# Mutating a nanobody against UPF0122 protein DBX62_10290

The target was UPF0122 protein DBX62_10290 from Clostridia.

Target sequence: MDKRLRLGLLLDWYGALLTDRQRATLEQSLNEDCSLAEIAEREGVSRQAVRDAILRGEDQLEQYEAKLGFLARDMALIASINEMRKNSADEDMQKGLDALIERIEGNNGI

Starting nanobody: QVKLEESGGGLVQAGGSLRLSCAASERPSSRFLAAWFRQAPGAEREFVAVIAWSDGSTYYADSVKGRFTISRDNAKVTVYLQMNNLKREDTAVYFCAVIPGSGGRLFGRAYAYWGQGTQVTVSS

Computed backbone of the complex, before any changes:
Amino acid sequence: MDKRLRLGLLLDWYGALLTDRQRATLEQSLNEDCSLAEIAEREGVSRQAVRDAILRGEDQLEQYEAKLGFLARDMALIASINEMRKNSADEDMQKGLDALIERIEGNNGI
Amino acid sequence: QVKLEESGGGLVQAGGSLRLSCAASERPSSRFLAAWFRQAPGAEREFVAVIAWSDGSTYYADSVKGRFTISRDNAKVTVYLQMNNLKREDTAVYFCAVIPGSGGRLFGRAYAYWGQGTQVTVSS
């Protein structure tokens, strides 16, 4: 899984556990594709302070996932559903499994 | 909407213990996180502890690790925070929060449901 995609999904799960400032900084970097200079200007801090905040926030998200495992469980569930889909010749079953994946991804941002 | 009702705060001497409770009006989803945060006067709200409802996995802020224990009662949809060996720096308003696995995303962002807070004051 691409690193930016992974961290975006972790932010979707665990962003509420971060401080408002930490969350905003990561959202600008990960989801809005803002440069360090742009974020630093908006927040009134140095570019180095922004970089340090992003790295610490990314590490914090990975620590939450290491203990709580919500993203890994969702990925394993979707992988299992995809295997069922591949092994089914029943078009109605395949549509049902596709709808289930969409509910998981829509509800969790995955 | 999930409503959260906190209780158990109060005044306690340093070294003492308190147990906070947070009752949810309903389960927000089949999988969710329940967490405690705190906010001292003039400070930003900070994370204290979190429990994954489905399997009981926990994570603690370094400042409380070994002293605080988060737990849950699945039948009552209630999360607890046992606070032992309390210190003056633990003085804060404590908030519980619930982060639904399926219902926490509103308008493209994950949201927590928050309680109103309960005051914990640690005296020397």

All structures and binding effects here were computed rather than measured, so they may be mistaken.

1. S102T ranked about level with the starting design, which stayed the reference (the best design so far). In the binder's CDR3, S102 only grazed target N107 and N108. Threonine also brushed target D12, G106 and G109, but none of these contacts was substantial, which probably explains why the extra methyl group mattered so little.

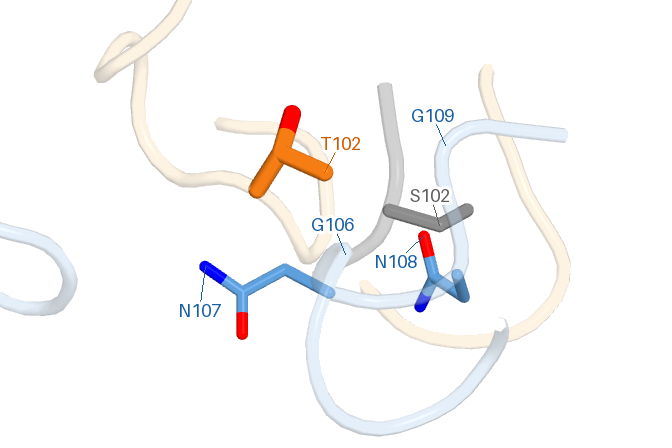
S102T near target G106, N107, N108 and G109, with the old side chain in gray, the new one in orange and target residues in blue. Here and below, any dashes link polar atoms that lie close in one sampled model; a bond that most other predictions lack is treated as absent in the text.

2. A35N had a strongly negative predicted effect and was dropped. The CDR1 alanine had made light contact with target L17, whereas the candidate could not be placed reliably on the target. A larger, polar side chain may have fitted poorly in the space near that leucine.

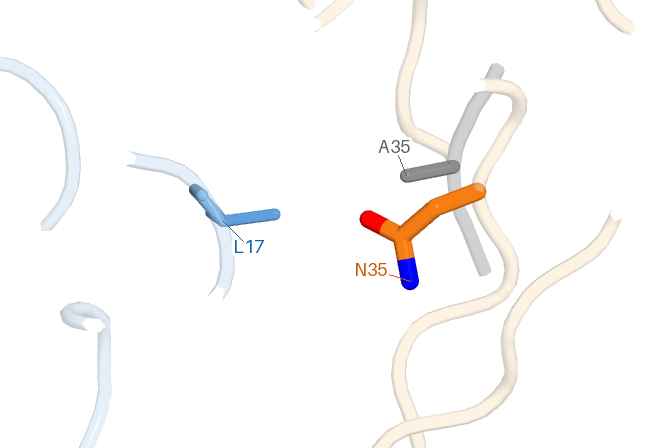
A35N with target L17.

3. V50I ranked far worse than the reference, so valine stayed. This CDR2 residue had rested against target L17, and with isoleucine the model found no convincing binding arrangement. Since the mutation kept the hydrophobic character and added just one carbon, the result suggested a tight limit on size or shape.

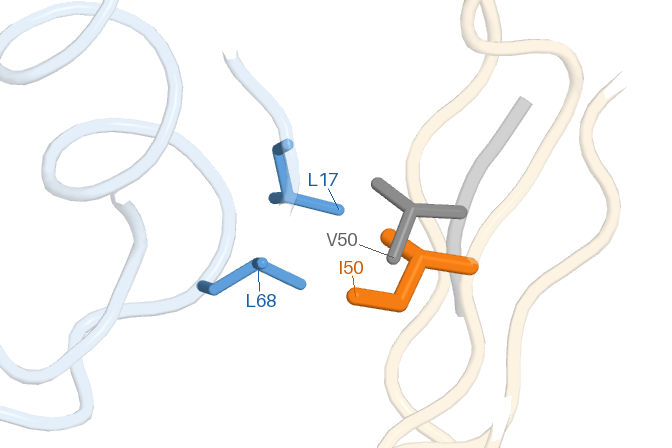
V50I with target L17 and L68.

4. Y59N underperformed in silico and was discarded. In CDR2, Y59 had hydrogen-bonded to target Q60 and Q63 while lying against target Q63, Y64 and K67. The candidate gave no dependable complex. Asparagine can form hydrogen bonds too, but it presumably lacked the reach and broad aromatic surface to do both jobs.

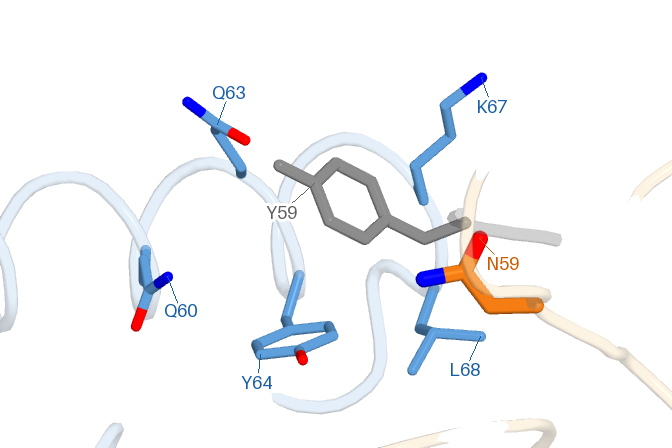
Y59N with target Q60, Q63, Y64, K67 and L68.

5. A35L made the nanobody much less likely to bind, by the model, and was not kept. Alanine's glancing contact with target L17 again gave way to an uncertain placement. As hydrophobic leucine had fared badly just like polar asparagine, bulk looked a likelier problem than polarity.

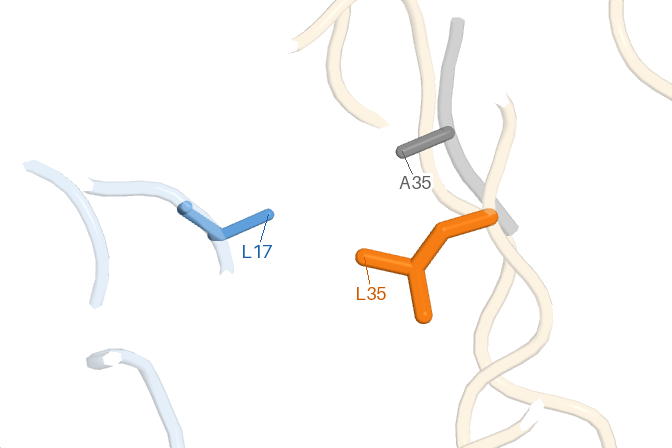
A35L with target L17.

6. P100G was predicted to bind far more tightly and became the reference. The CDR3 proline had no consistent target contact, and glycine only skimmed target W13. Elsewhere, binder R31 gained contact with target F70 and binder L33 with target W13, while binder A110 lost a backbone hydrogen bond to target R23. Proline restricts the backbone and glycine frees it, so the loop may have relaxed and let its neighbors settle onto the target's aromatic rings.

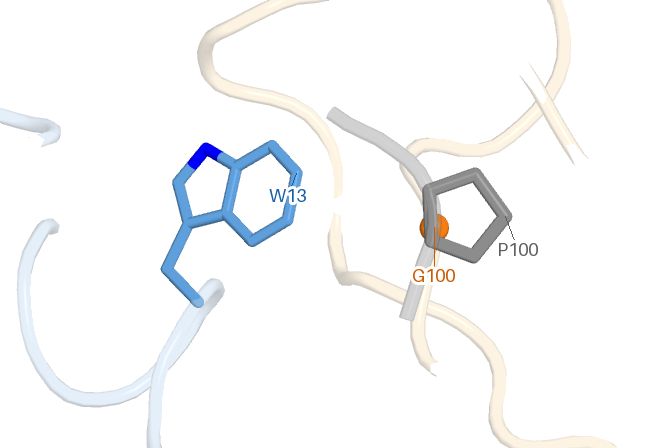
P100G with target W13.

7. R31A left the prediction essentially unchanged and was not adopted. The CDR1 arginine had leaned on target F70 and formed a salt bridge with target D74, whereas alanine made no lasting contact. Binder L33 also lost target W13 and Y14, and binder E44 lost target T19. New contacts may have compensated: binder F32 met target W13 and F70, and binder F107 met that same tryptophan.

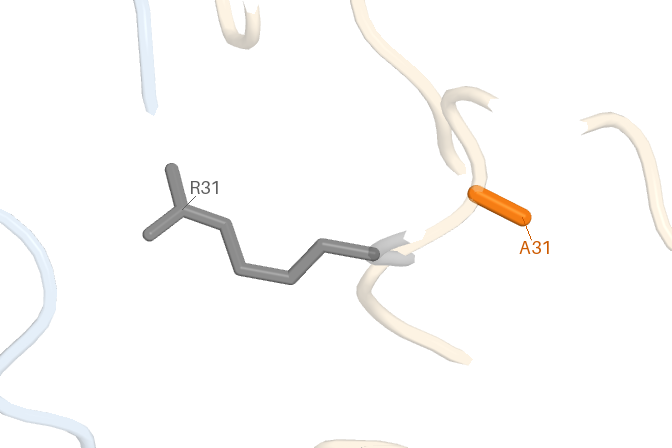
R31A, with the old binder laid onto the new pose and no target residue close enough to draw.

8. A112M ranked worse, leaving the reference in place. Methionine turned a faint CDR3 contact with target A16 into a firm one, but binder L33 and A110 both came away from target W13, and binder E44 from target T19. The local gain seemed to come at the expense of the wider fit.

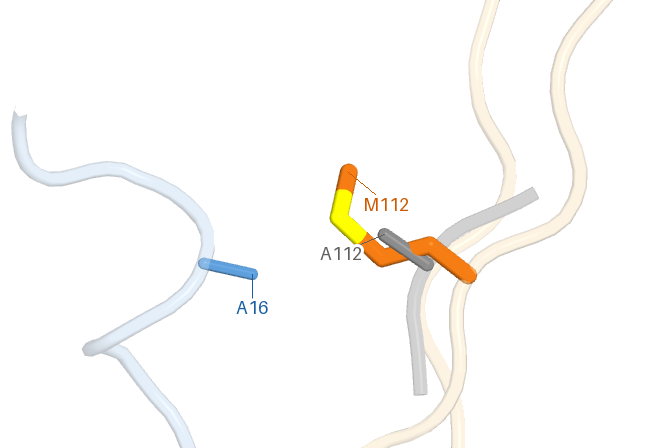
A112M with target A16.

9. R109Q was predicted to bind more weakly and was set aside. In CDR3, R109 had formed a salt bridge with target E27 while sitting near the positive charge of target R23. Glutamine removed both attraction and repulsion, and only brushed that arginine. Binder R31 also shifted from target F70 to W13, and binder L33 and E44 lost target W13 and T19, respectively. The cost could have come from the lost bridge, these wider shifts, or both.

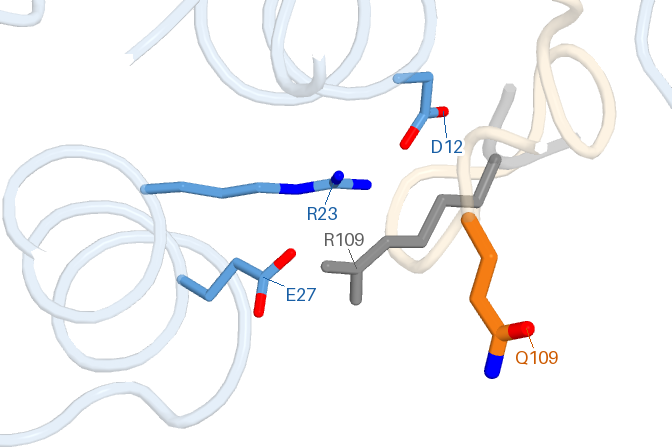
R109Q with target D12, R23 and E27.

10. A52N had a neutral predicted effect, and the reference stood. Asparagine preserved this CDR2 position's contact with target F70 and added a hydrogen bond to the backbone of target L68. Binder L33 lost target W13, however, and binder E44 lost target T19. The new bond may only have repaid those losses and the cost of stripping water from an amide.

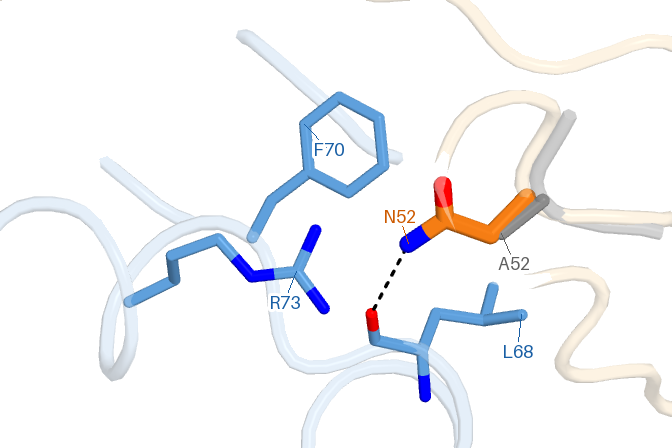
A52N with target L68, F70 and R73.

11. S57E performed about as well as the reference in silico and was not carried forward. The CDR2 serine's contact with target L68 was exchanged for a salt bridge to target K67. Binder R31 gained target W13 as binder L33 lost it, and binder E44 hydrogen-bonded to the backbone of target R21. Surface charge pairs compete with water, which might explain the lack of benefit.

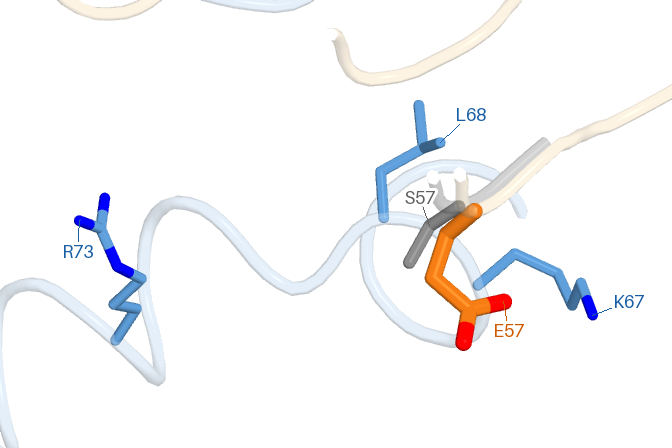
S57E with target K67, L68 and R73.

12. G101R outperformed the reference in silico, making P100G+G101R the new one. Glycine at this CDR3 position had hardly reached target W13, whereas arginine lay against it. A long side chain ending in a flat, positive group suits a tryptophan ring, so better coverage of that ring was a plausible source of the gain.

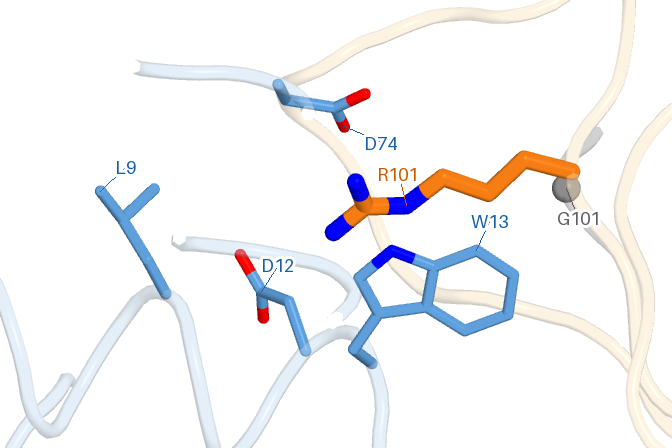
G101R with target L9, D12, W13 and D74.

13. F32Y had a negative predicted effect and was rejected. Both rings made only marginal contact with target F70 from CDR1, and binder A110 regained its backbone hydrogen bond to target R23. These contacts did not explain the decline.

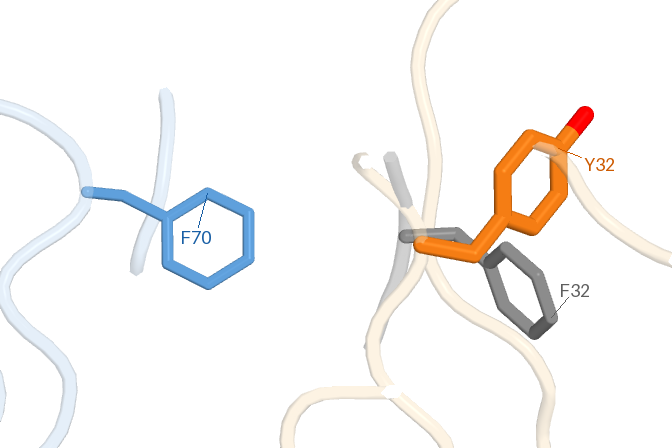
F32Y with target F70.

14. R109P ranked on a par with the reference, which was retained. Proline gave up the salt bridge to target E27, removed the like-charge pairing with target R23, and just grazed target D12 and R23. Binder E44 gained a hydrogen bond to the backbone of target R21 but approached the negative charge of target D20. The bridge thus appeared dispensable here, and its loss alone may not explain R109Q, although that candidate had an earlier reference.

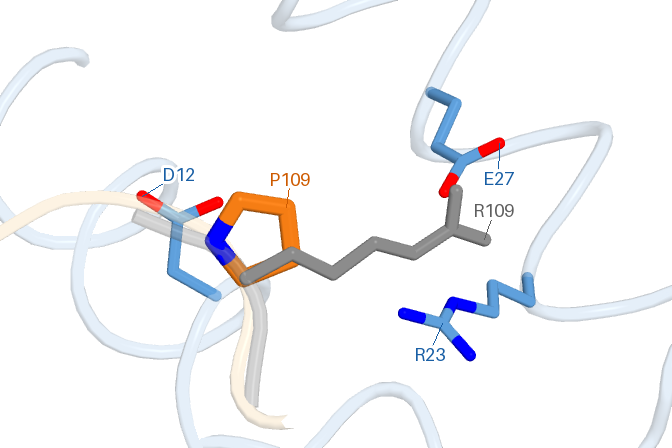
R109P with target D12, R23 and E27.

15. A35F underperformed by a wide margin in silico, and alanine was kept. Where the small methyl group had sat lightly by target L17, the aromatic ring left the model without a trustworthy complex. Asparagine, leucine and phenylalanine had now all done this, consistent with a position that had little spare room.

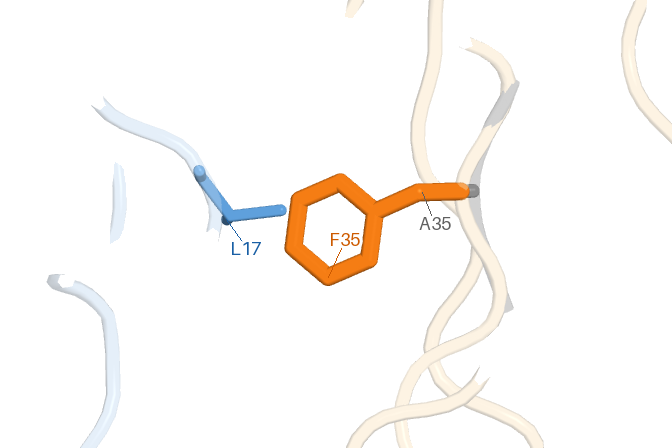
A35F with target L17, the variant laid onto the earlier design's pose.

16. L33M was predicted to bind more tightly and joined the reference. In CDR1, leucine had contacted target Y14 and F70. Methionine held both and added target W13 and L17. Its longer, unbranched and flexible side chain probably followed the contours of this hydrophobic patch more closely.

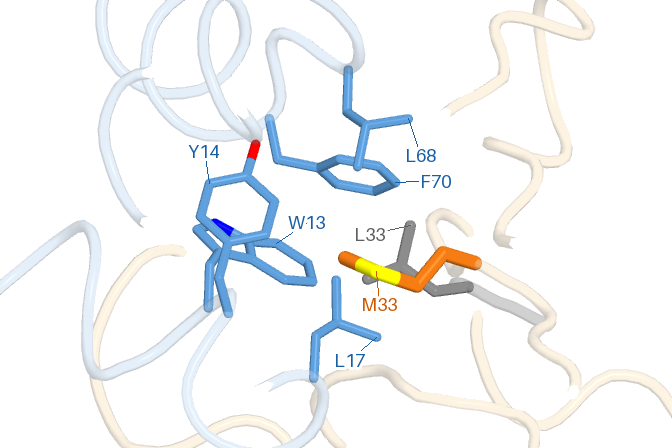
L33M with target W13, Y14, L17, L68 and F70.

17. I99F made binding less likely, by the model, and was dropped. Both side chains sat against target A16 and L17 from CDR3, so the ring found no new partner. Binder R101 switched its salt bridge from target D74 to D12, binder R109 lost its charge interactions with target E27 and R23, and binder S57 gained contact with target L68. The added bulk may have pushed CDR3 into a less favorable arrangement.

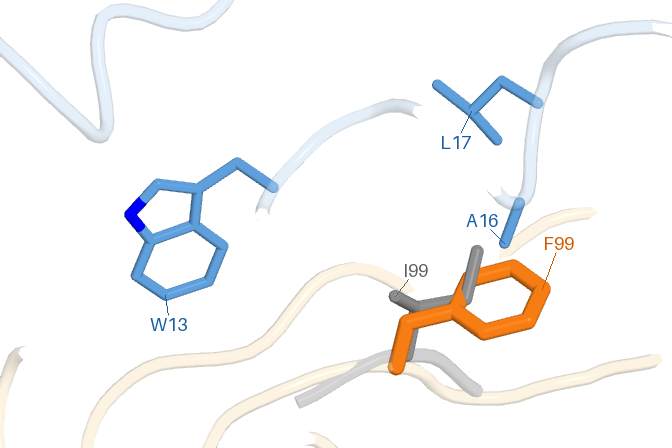
I99F with target W13, A16 and L17.

The best design overall was L33M+P100G+G101R. It ranked far better than the starting nanobody, and its interface was predicted with confidence.

Final sequence: QVKLEESGGGLVQAGGSLRLSCAASERPSSRFMAAWFRQAPGAEREFVAVIAWSDGSTYYADSVKGRFTISRDNAKVTVYLQMNNLKREDTAVYFCAVIGRSGGRLFGRAYAYWGQGTQVTVSS

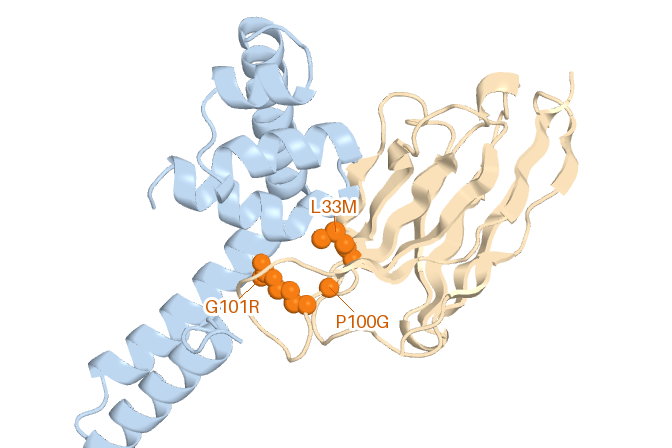
The whole final complex, with the target in pale blue, the binder in pale orange and the side chains changed by L33M+P100G+G101R as orange spheres.

The predictions favored close coverage of the hydrophobic surface formed by W13, Y14, L17 and F70 on the target's helices. On the binder, that meant a flexible methionine at 33, an arginine at 101 that lay on target W13 and paired with target D74, and a glycine at 100. The glycine gave the largest predicted gain while making almost no contact, probably through backbone freedom.

Around target L17, the model preferred the binder's existing shapes: a small alanine at 35, valine at 50 and isoleucine at 99, alongside the untested framework residues F37 and F47. Binder position 59 favored tyrosine, which supplied both a ring and hydrogen bonds. The final interface also included salt bridges from binder R45 and D55 to target D20 and R73, respectively, and binder L106 nestled against target L77, I78 and I104, though no candidate tested their importance.

The main thing to avoid, by these predictions, was extra bulk near target A16 and L17, above all at binder positions 35 and 50, and also at 99 and 112. Y59N, F32Y and R109Q were disfavored as well, although proline was tolerated at 109. Adding polar contacts at binder positions 52 and 57 brought no clear gain, and removing the salt bridge at 31 brought no clear loss, so the model appeared to reward a good fit to the hydrophobic patch more than extra hydrogen bonds or charge pairs.